Changing a minibinder against a Methylophilaceae chemotaxis protein

The target is a chemotaxis protein from Methylophilaceae, possibly a single domain of it.

Target sequence: METKNLPLTEFQCLLDDLSIHSANHLIEAEADLMQTSFLLGEAIERLTTSFMQINYAIQSQHDAFEKLMQDQAVPTNNIQKFTEFRDQINTEINAVVTGLQFQDLTSQLLARTMKRLNGLRDVLSGLSSEDEHQPTESDHDAVATLLKKVNESLSLRSSALQAGMRQQVTQKHMGSGDIELF

Starting binder sequence: LLKKALKIFKKVEKKQKLMSEIVEDKGLTPSQREYLDSVVLIVDSKMKKLLDIVEEIEDDDDDDDDDD

This is the structural model for those sequences.
Amino acid sequence: METKNLPLTEFQCLLDDLSIHSANHLIEAEADLMQTSFLLGEAIERLTTSFMQINYAIQSQHDAFEKLMQDQAVPTNNIQKFTEFRDQINTEINAVVTGLQFQDLTSQLLARTMKRLNGLRDVLSGLSSEDEHQPTESDHDAVATLLKKVNESLSLRSSALQAGMRQQVTQKHMGSGDIELF
Amino acid sequence: LLKKALKIFKKVEKKQKLMSEIVEDKGLTPSQREYLDSVVLIVDSKMKKLLDIVEEIEDDDDDDDDDD
Repeated sequence: METKNLPLTEFQCLLDDLSIHSANHLIEAEADLMQTSFLLGEAIERLTTSFMQINYAIQSQHDAFEKLMQDQAVPTNNIQKFTEFRDQINTEINAVVTGLQFQDLTSQLLARTMKRLNGLRDVLSGLSSEDEHQPTESDHDAVATLLKKVNESLSLRSSALQAGMRQQVTQKHMGSGDIELF
Repeated sequence: LLKKALKIFKKVEKKQKLMSEIVEDKGLTPSQREYLDSVVLIVDSKMKKLLDIVEEIEDDDDDDDDDD
């Protein structure tokens, strides 16, 4: 292709078509990530609730056992073993609930990825021509001017996206001092 | 996710069975045994509910876990 004779209109149409096709793929990727985030969050909530209900029921079993054994001179070894098994169950359930909260961090990363894809869609919109860009110069100078303006717009939008992603991550780490130990 | 949750569930199930064995020959009255058995049934119900939830989630996830 001759670089000095590249038609400006055909080049702008290529940029417009690239922007449209890329945006459509990004929209579908965002929808897939949103569905994934929803399904993951639902699974985490259902498992957490179910494990907590088991923990509560086992606590009630322990309380019932202790109450019945206080009225009888039951050997201390049997009471101690029963309590040790309850404590082991409680420890295992707390570990799995903590692990499910780590999956909540994965959901936060999915949400961050969705924001990045949405930001990329905005950056790619800078490939579209502005109505104020009319070719009034030779094809060589007009293409160079268009490429410079497109590059400046992409750089500005990309820098703004990157800054927004950093601020959001920093704010979340600074504000999340609520790690609960059970 | 599901494999780790099921592994922890199996550990909990084993320990619950050990707790039930400790209770077995304690000289409880029929009324005391009936009371304790009703609480154990609630534990078993909650454990069965977890297995049902795991199976529902596992059926949804298995479509994506095939390694070809």

All structures and binding outcomes here are computed predictions for each variant, not measurements.

How does V54L alter the way the binder recognises the target? Predicted recognition is about the same. On the binder's second helix, V54 only grazes target L47, whereas the longer leucine rests against it. The added hydrophobic contact brings no clear benefit, so the starting design remains the template, the best design so far and the one on which changes are made.

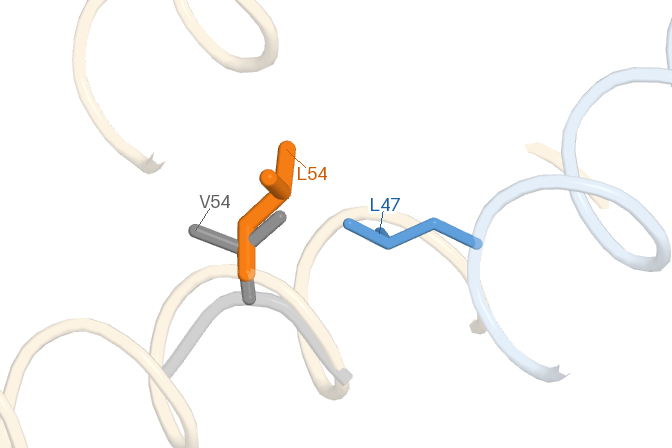
V54L beside target L47, with the old side chain in gray, the new one in orange and the target in blue. The close-ups each come from a single predicted structure, whose polar contacts are dashed; the text counts only contacts that most of the models share.

Would L1M together with D60Q help or hurt the interaction? They are predicted to help greatly. At the binder's N-terminal tip, L1 touches target L100 and Q103, while M1 lies among target L40, L47 and L100. Flexible, nonpolar methionine plausibly suits this cluster of leucines. Binder position 60, on the second helix, has no lasting contact before or after, but neither change is tested alone. Both enter the template.

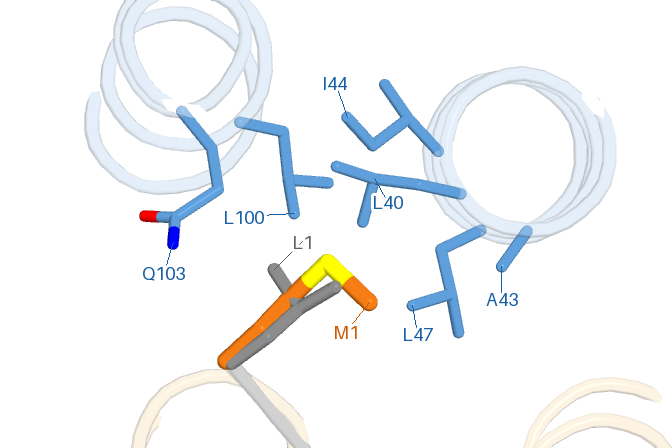
L1M with target L40, L47, L100 and Q103.

If M19T and E56M are introduced, does binding go down? Yes, predicted binding drops sharply. In the template, M19 on the first helix nestles against target F82, F85 and R86, and binder E56 on the second forms a salt bridge with target R46. The variant cannot be placed reliably, so its contacts are unknown. Threonine offers less hydrophobic reach and methionine has no charge to pair with arginine, so either loss could matter. Neither change is kept.

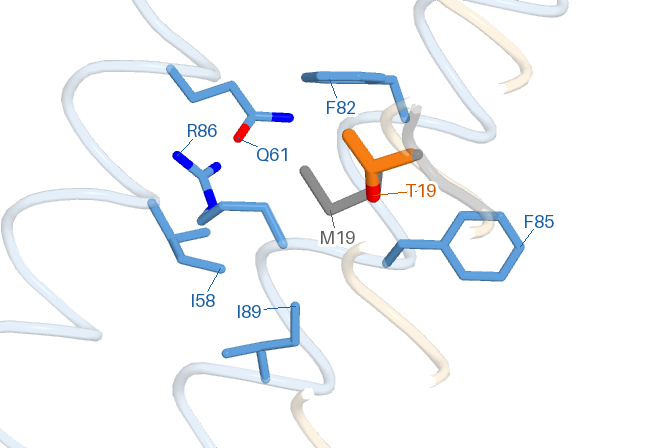
M19T laid onto the template's pose, near target F82, F85 and R86.

Are A5L and V39I together any cause for worry? Yes, binding is predicted to be much worse. On the binder's first helix, A5 sits against target F51, but L5 meets target V96 instead. Binder position 39, on the second helix, touches target Q61 either way. Binder M19 gains target I58, while binder M1, K26 and V43 lose target L47, M69 and Q61, respectively. Extra bulk may be shifting the helices, and the template stays as it is.

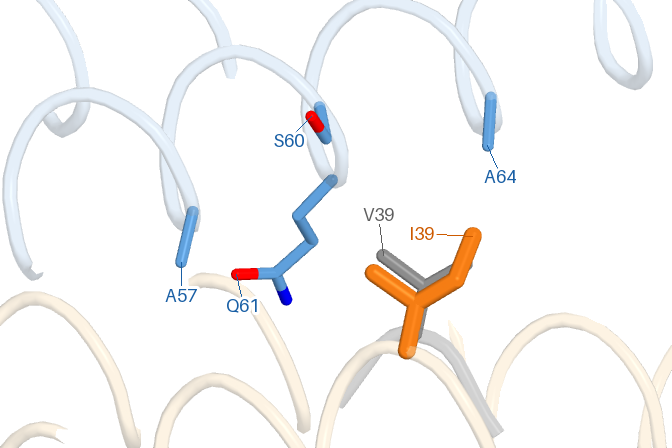
V39I with target A57, S60, Q61 and A64.

What is the predicted effect of V12S with L50Q on binding? Strongly negative. Binder V12, on the first helix, contacts target I89 and I93, and binder L50, on the second, lies against target S50, F51 and I54. No dependable bound arrangement emerges for the variant. Serine may be too small and polar for the isoleucines, or glutamine may fit its site poorly, but this pair cannot separate the two ideas. Both changes are dropped.

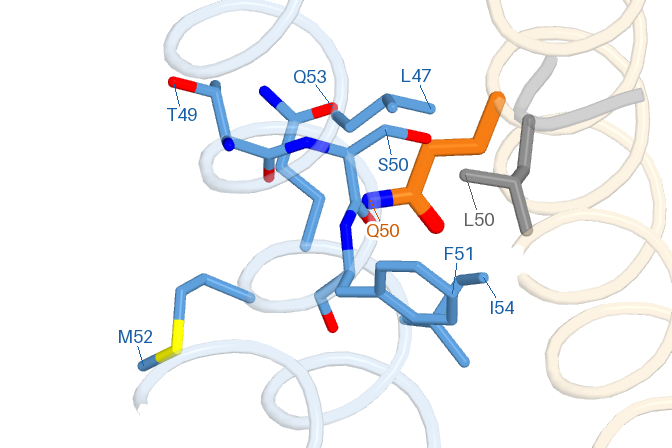
L50Q laid onto the template's pose, near target S50, F51 and I54.

How does V39I alone alter recognition of the target? Modelled recognition is essentially unchanged. The isoleucine keeps valine's contact with target Q61 and adds target S60. Binder K15 and M19 pick up target F85 and I58, respectively, while binder V43 loses target Q61. The template is retained. Since V39I is tolerated alone, the earlier setback points to A5L, by itself or in combination, and suggests little spare room beside target F51.

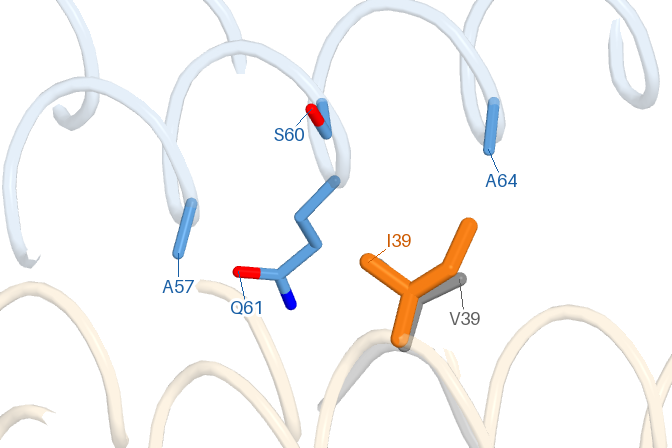
V39I beside target S60 and Q61.

Would L36I with K46P help or hurt the interaction? They are predicted to hurt badly. Both lie on the binder's second helix. Position 36 keeps target L68 and trades target A64 for F65, while position 46 keeps target I54 but loses target Q53. Contacts also shift along the first helix, where binder A5 and I8 lose target F51 and V96. Proline cannot donate a backbone hydrogen bond and may distort its helix, though L36I could contribute too. Neither is carried forward.

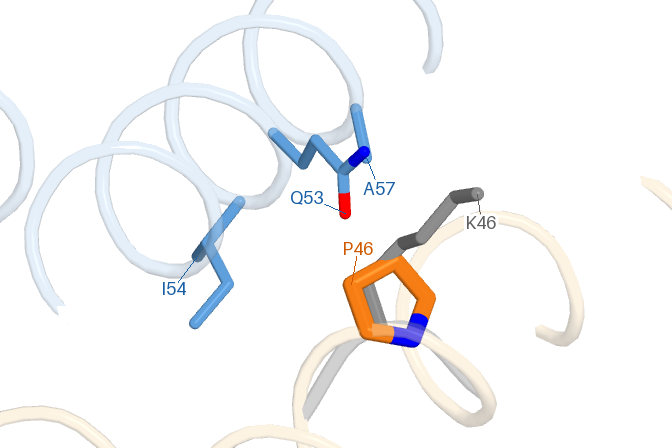
K46P with target Q53, I54 and A57.

If D61F is introduced, does binding go down? No, predicted binding goes up. Binder D61, toward the end of the second helix, has no stable partner on the target, whereas F61 settles against target L39. The aromatic ring probably extends the hydrophobic interface by covering a leucine that a charged aspartate suits poorly. D61F joins the template.

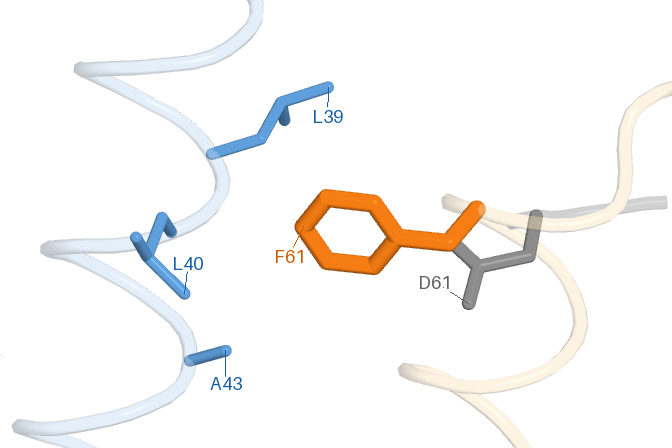
D61F with target L39, L40 and A43.

Is M1V any cause for worry? Yes, binding is predicted to worsen. The template's M1 reaches target L40, L47, L100 and Q103, but valine retains only target Q103. Its short, branched side chain seems unable to reach the leucine cluster, which suggests that length matters here as well as hydrophobicity. The template keeps methionine.

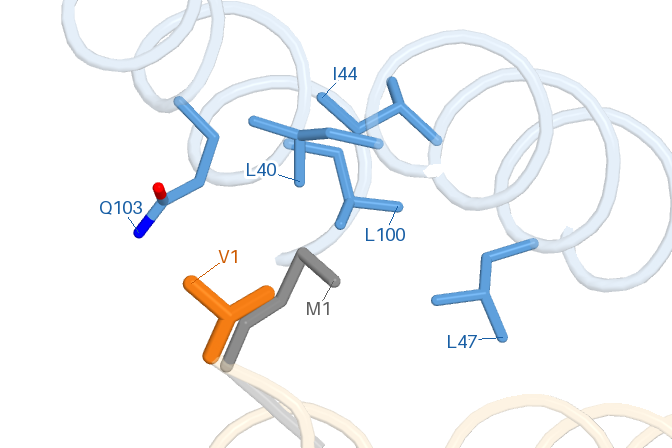
M1V with target L40, L47, L100 and Q103.

What is the expected effect of I53W on binding? Very negative. On the binder's second helix, I53 fits against target R46 and L47. With tryptophan there, the binder's placement becomes too uncertain to assign contacts. The large, rigid ring system may simply be too bulky for a site that accommodates isoleucine. The template keeps I53.

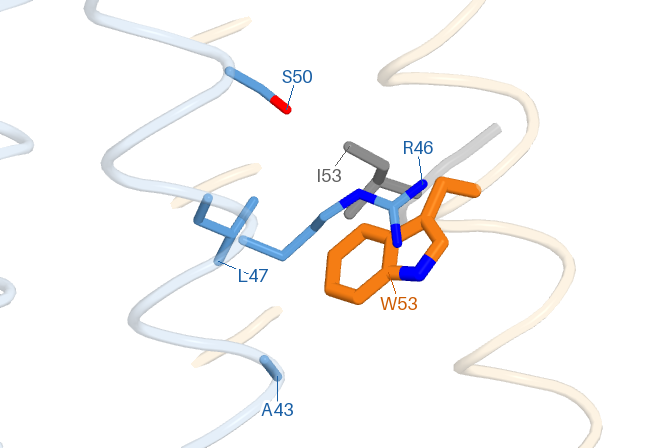
I53W with target A43, R46, L47 and S50.

How does L28Q alter the way the binder recognises the target? Predicted recognition hardly changes. Binder position 28 lies in the loop between the helices, and both leucine and glutamine merely brush target M69 and Q72. Such a peripheral site can apparently take a polar side chain. Binder I53 also loses contact with target L47, without evident cost. The change is not adopted.

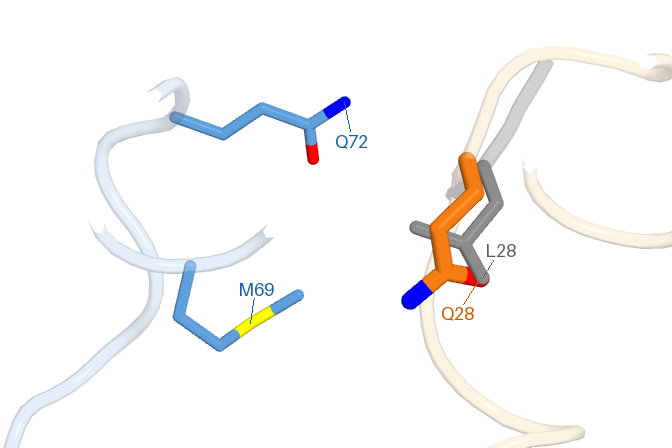
L28Q near target M69 and Q72.

Would V12A with M19Q help or hurt the interaction? They are predicted to hurt severely. On the template's first helix, V12 meets target I89 and M19 meets target F82, F85 and R86. The variant has no trustworthy docked position. Alanine shrinks one hydrophobic side chain and glutamine makes the other polar, so both could weaken the packing. This echoes the earlier designs altered at these positions, although neither position is changed alone. The template stands.

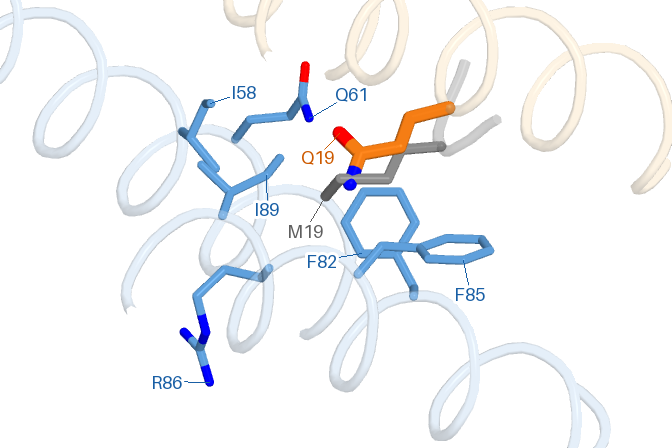
M19Q laid onto the template's pose, near target F82, F85 and R86.

If K11L and L50N are introduced, does binding go down? No, it is predicted to improve. On the binder's first helix, K11 forms a salt bridge with target E92, whereas L11 leans on target Q88 and I89. On the second helix, N50 preserves leucine's contacts with target F51 and I54 and forms a hydrogen bond to target S50.

Elsewhere, binder M1 gains target F51 and V96, and binder K4 gains target V96, while binder I8, K15 and M19 lose target V96, Q88 and F85, respectively. The benefit could come from the new nonpolar packing, from a short amide pairing with the serine hydroxyl, or from the wider resettling. Both changes enter the template.

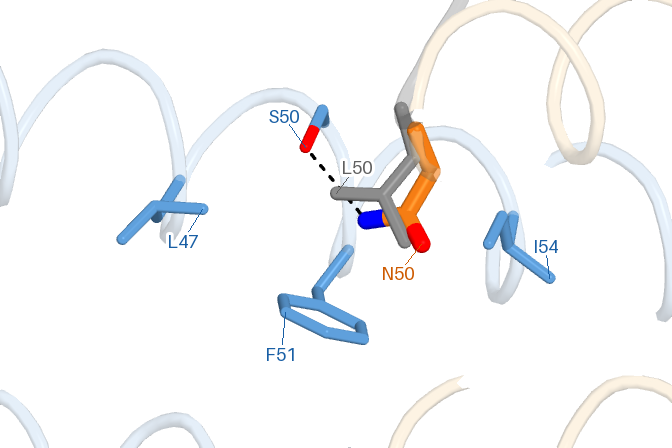
L50N with target L47, S50, F51 and I54.

Is K15R any cause for worry? No, it leaves predicted binding about where it is. In the current template, K15 on the first helix hydrogen-bonds to target Q61 and H62 and runs alongside target I58, F82, F85, R86 and I89. Arginine keeps both hydrogen bonds and adds one to the backbone of target F82, but loses the two isoleucines. Binder L11 also gains target F85. The gains and losses may cancel, and lysine stays.

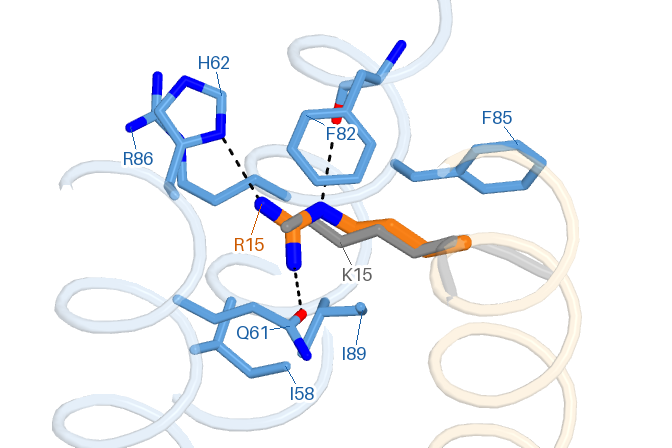
K15R with target Q61, H62, F82, F85 and R86.

What is the predicted effect of V39T with V40A on binding? Neutral. On the binder's second helix, T39 keeps valine's contact with target Q61 but loses target A64. Binder position 40 only skims target Q61 with either side chain, which may explain why trimming it is tolerated. Binder L36 gains target F65, and binder K15 loses its hydrogen bond to target H62. The template is unchanged.

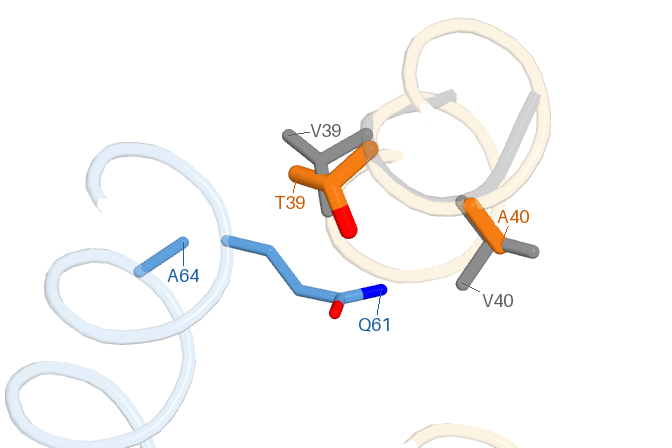
V39T and V40A near target Q61 and A64.

How do K15R and M47V together alter recognition of the target? Computed recognition is much the same. Binder R15 again exchanges contacts with target I58 and I89 for a hydrogen bond to the backbone of target F82. On the binder's second helix, valine at position 47 touches target I54 as methionine does, so the shorter side chain appears sufficient. Binder L11 and Q16 gain packing against target F85 and Q61, while binder V39 loses target A64. Neither change is retained.

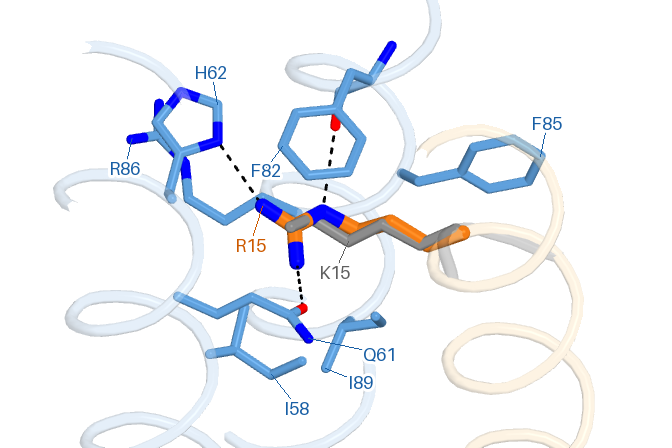
K15R with target I58, Q61, H62, F82 and I89.

Would V39T alone help or hurt the interaction? Neither, according to the prediction. Binder V39 touches target Q61 and A64, while threonine gives up the alanine contact and adds a hydrogen bond to the glutamine. Binder L11 gains target F85, and binder K15 loses its hydrogen bond to target H62. This site seems to accept a branched side chain whether polar or nonpolar, and the template keeps valine.

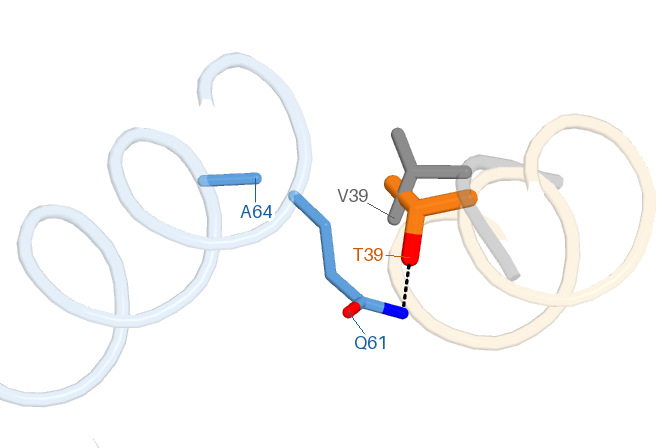
V39T beside target Q61 and A64.

The best design overall carries L1M, K11L, L50N, D60Q and D61F. It is predicted to bind far better than the starting design, with a confidently modelled interface.

Final binder sequence: MLKKALKIFKLVEKKQKLMSEIVEDKGLTPSQREYLDSVVLIVDSKMKKNLDIVEEIEDQFDDDDDDD

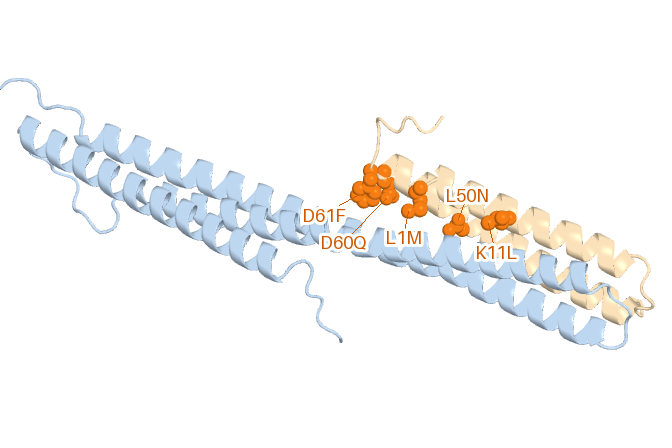
The whole final complex, with the target in pale blue, the binder in pale orange and the side chains that differ from the start as orange spheres.

The predictions favor a long, mostly hydrophobic face spread over two binder helices. At one end, they prefer a long, flexible nonpolar residue at binder position 1, where methionine finally meets target F51, V96 and L100, and a hydrophobic ring at binder position 61 against target L39. Along the first helix, the favored design has small A5 against target F51, aliphatic L11 and V12 against target I89, and M19 against target F65 and F82. On the second, medium-sized I53 lies against target R46 and L47.

Polar contacts accompany this packing: binder K15 with target Q61 and H62, binder N50 with target S50, and binder E56 with target R46. The evidence for binder positions 5, 11, 12, 19, 50 and 56 comes from paired changes, so their individual needs are less certain. Binder positions 28, 39, 40, 47 and 54 tolerate the substitutions tried, and position 15 accepts arginine, but an extra contact does not by itself improve predicted binding.

The predictions disfavor valine at binder position 1 and tryptophan at 53. With the same caution about paired changes, they also argue against extra bulk at 5, proline within the second helix, and smaller or more polar side chains at 12 and 19.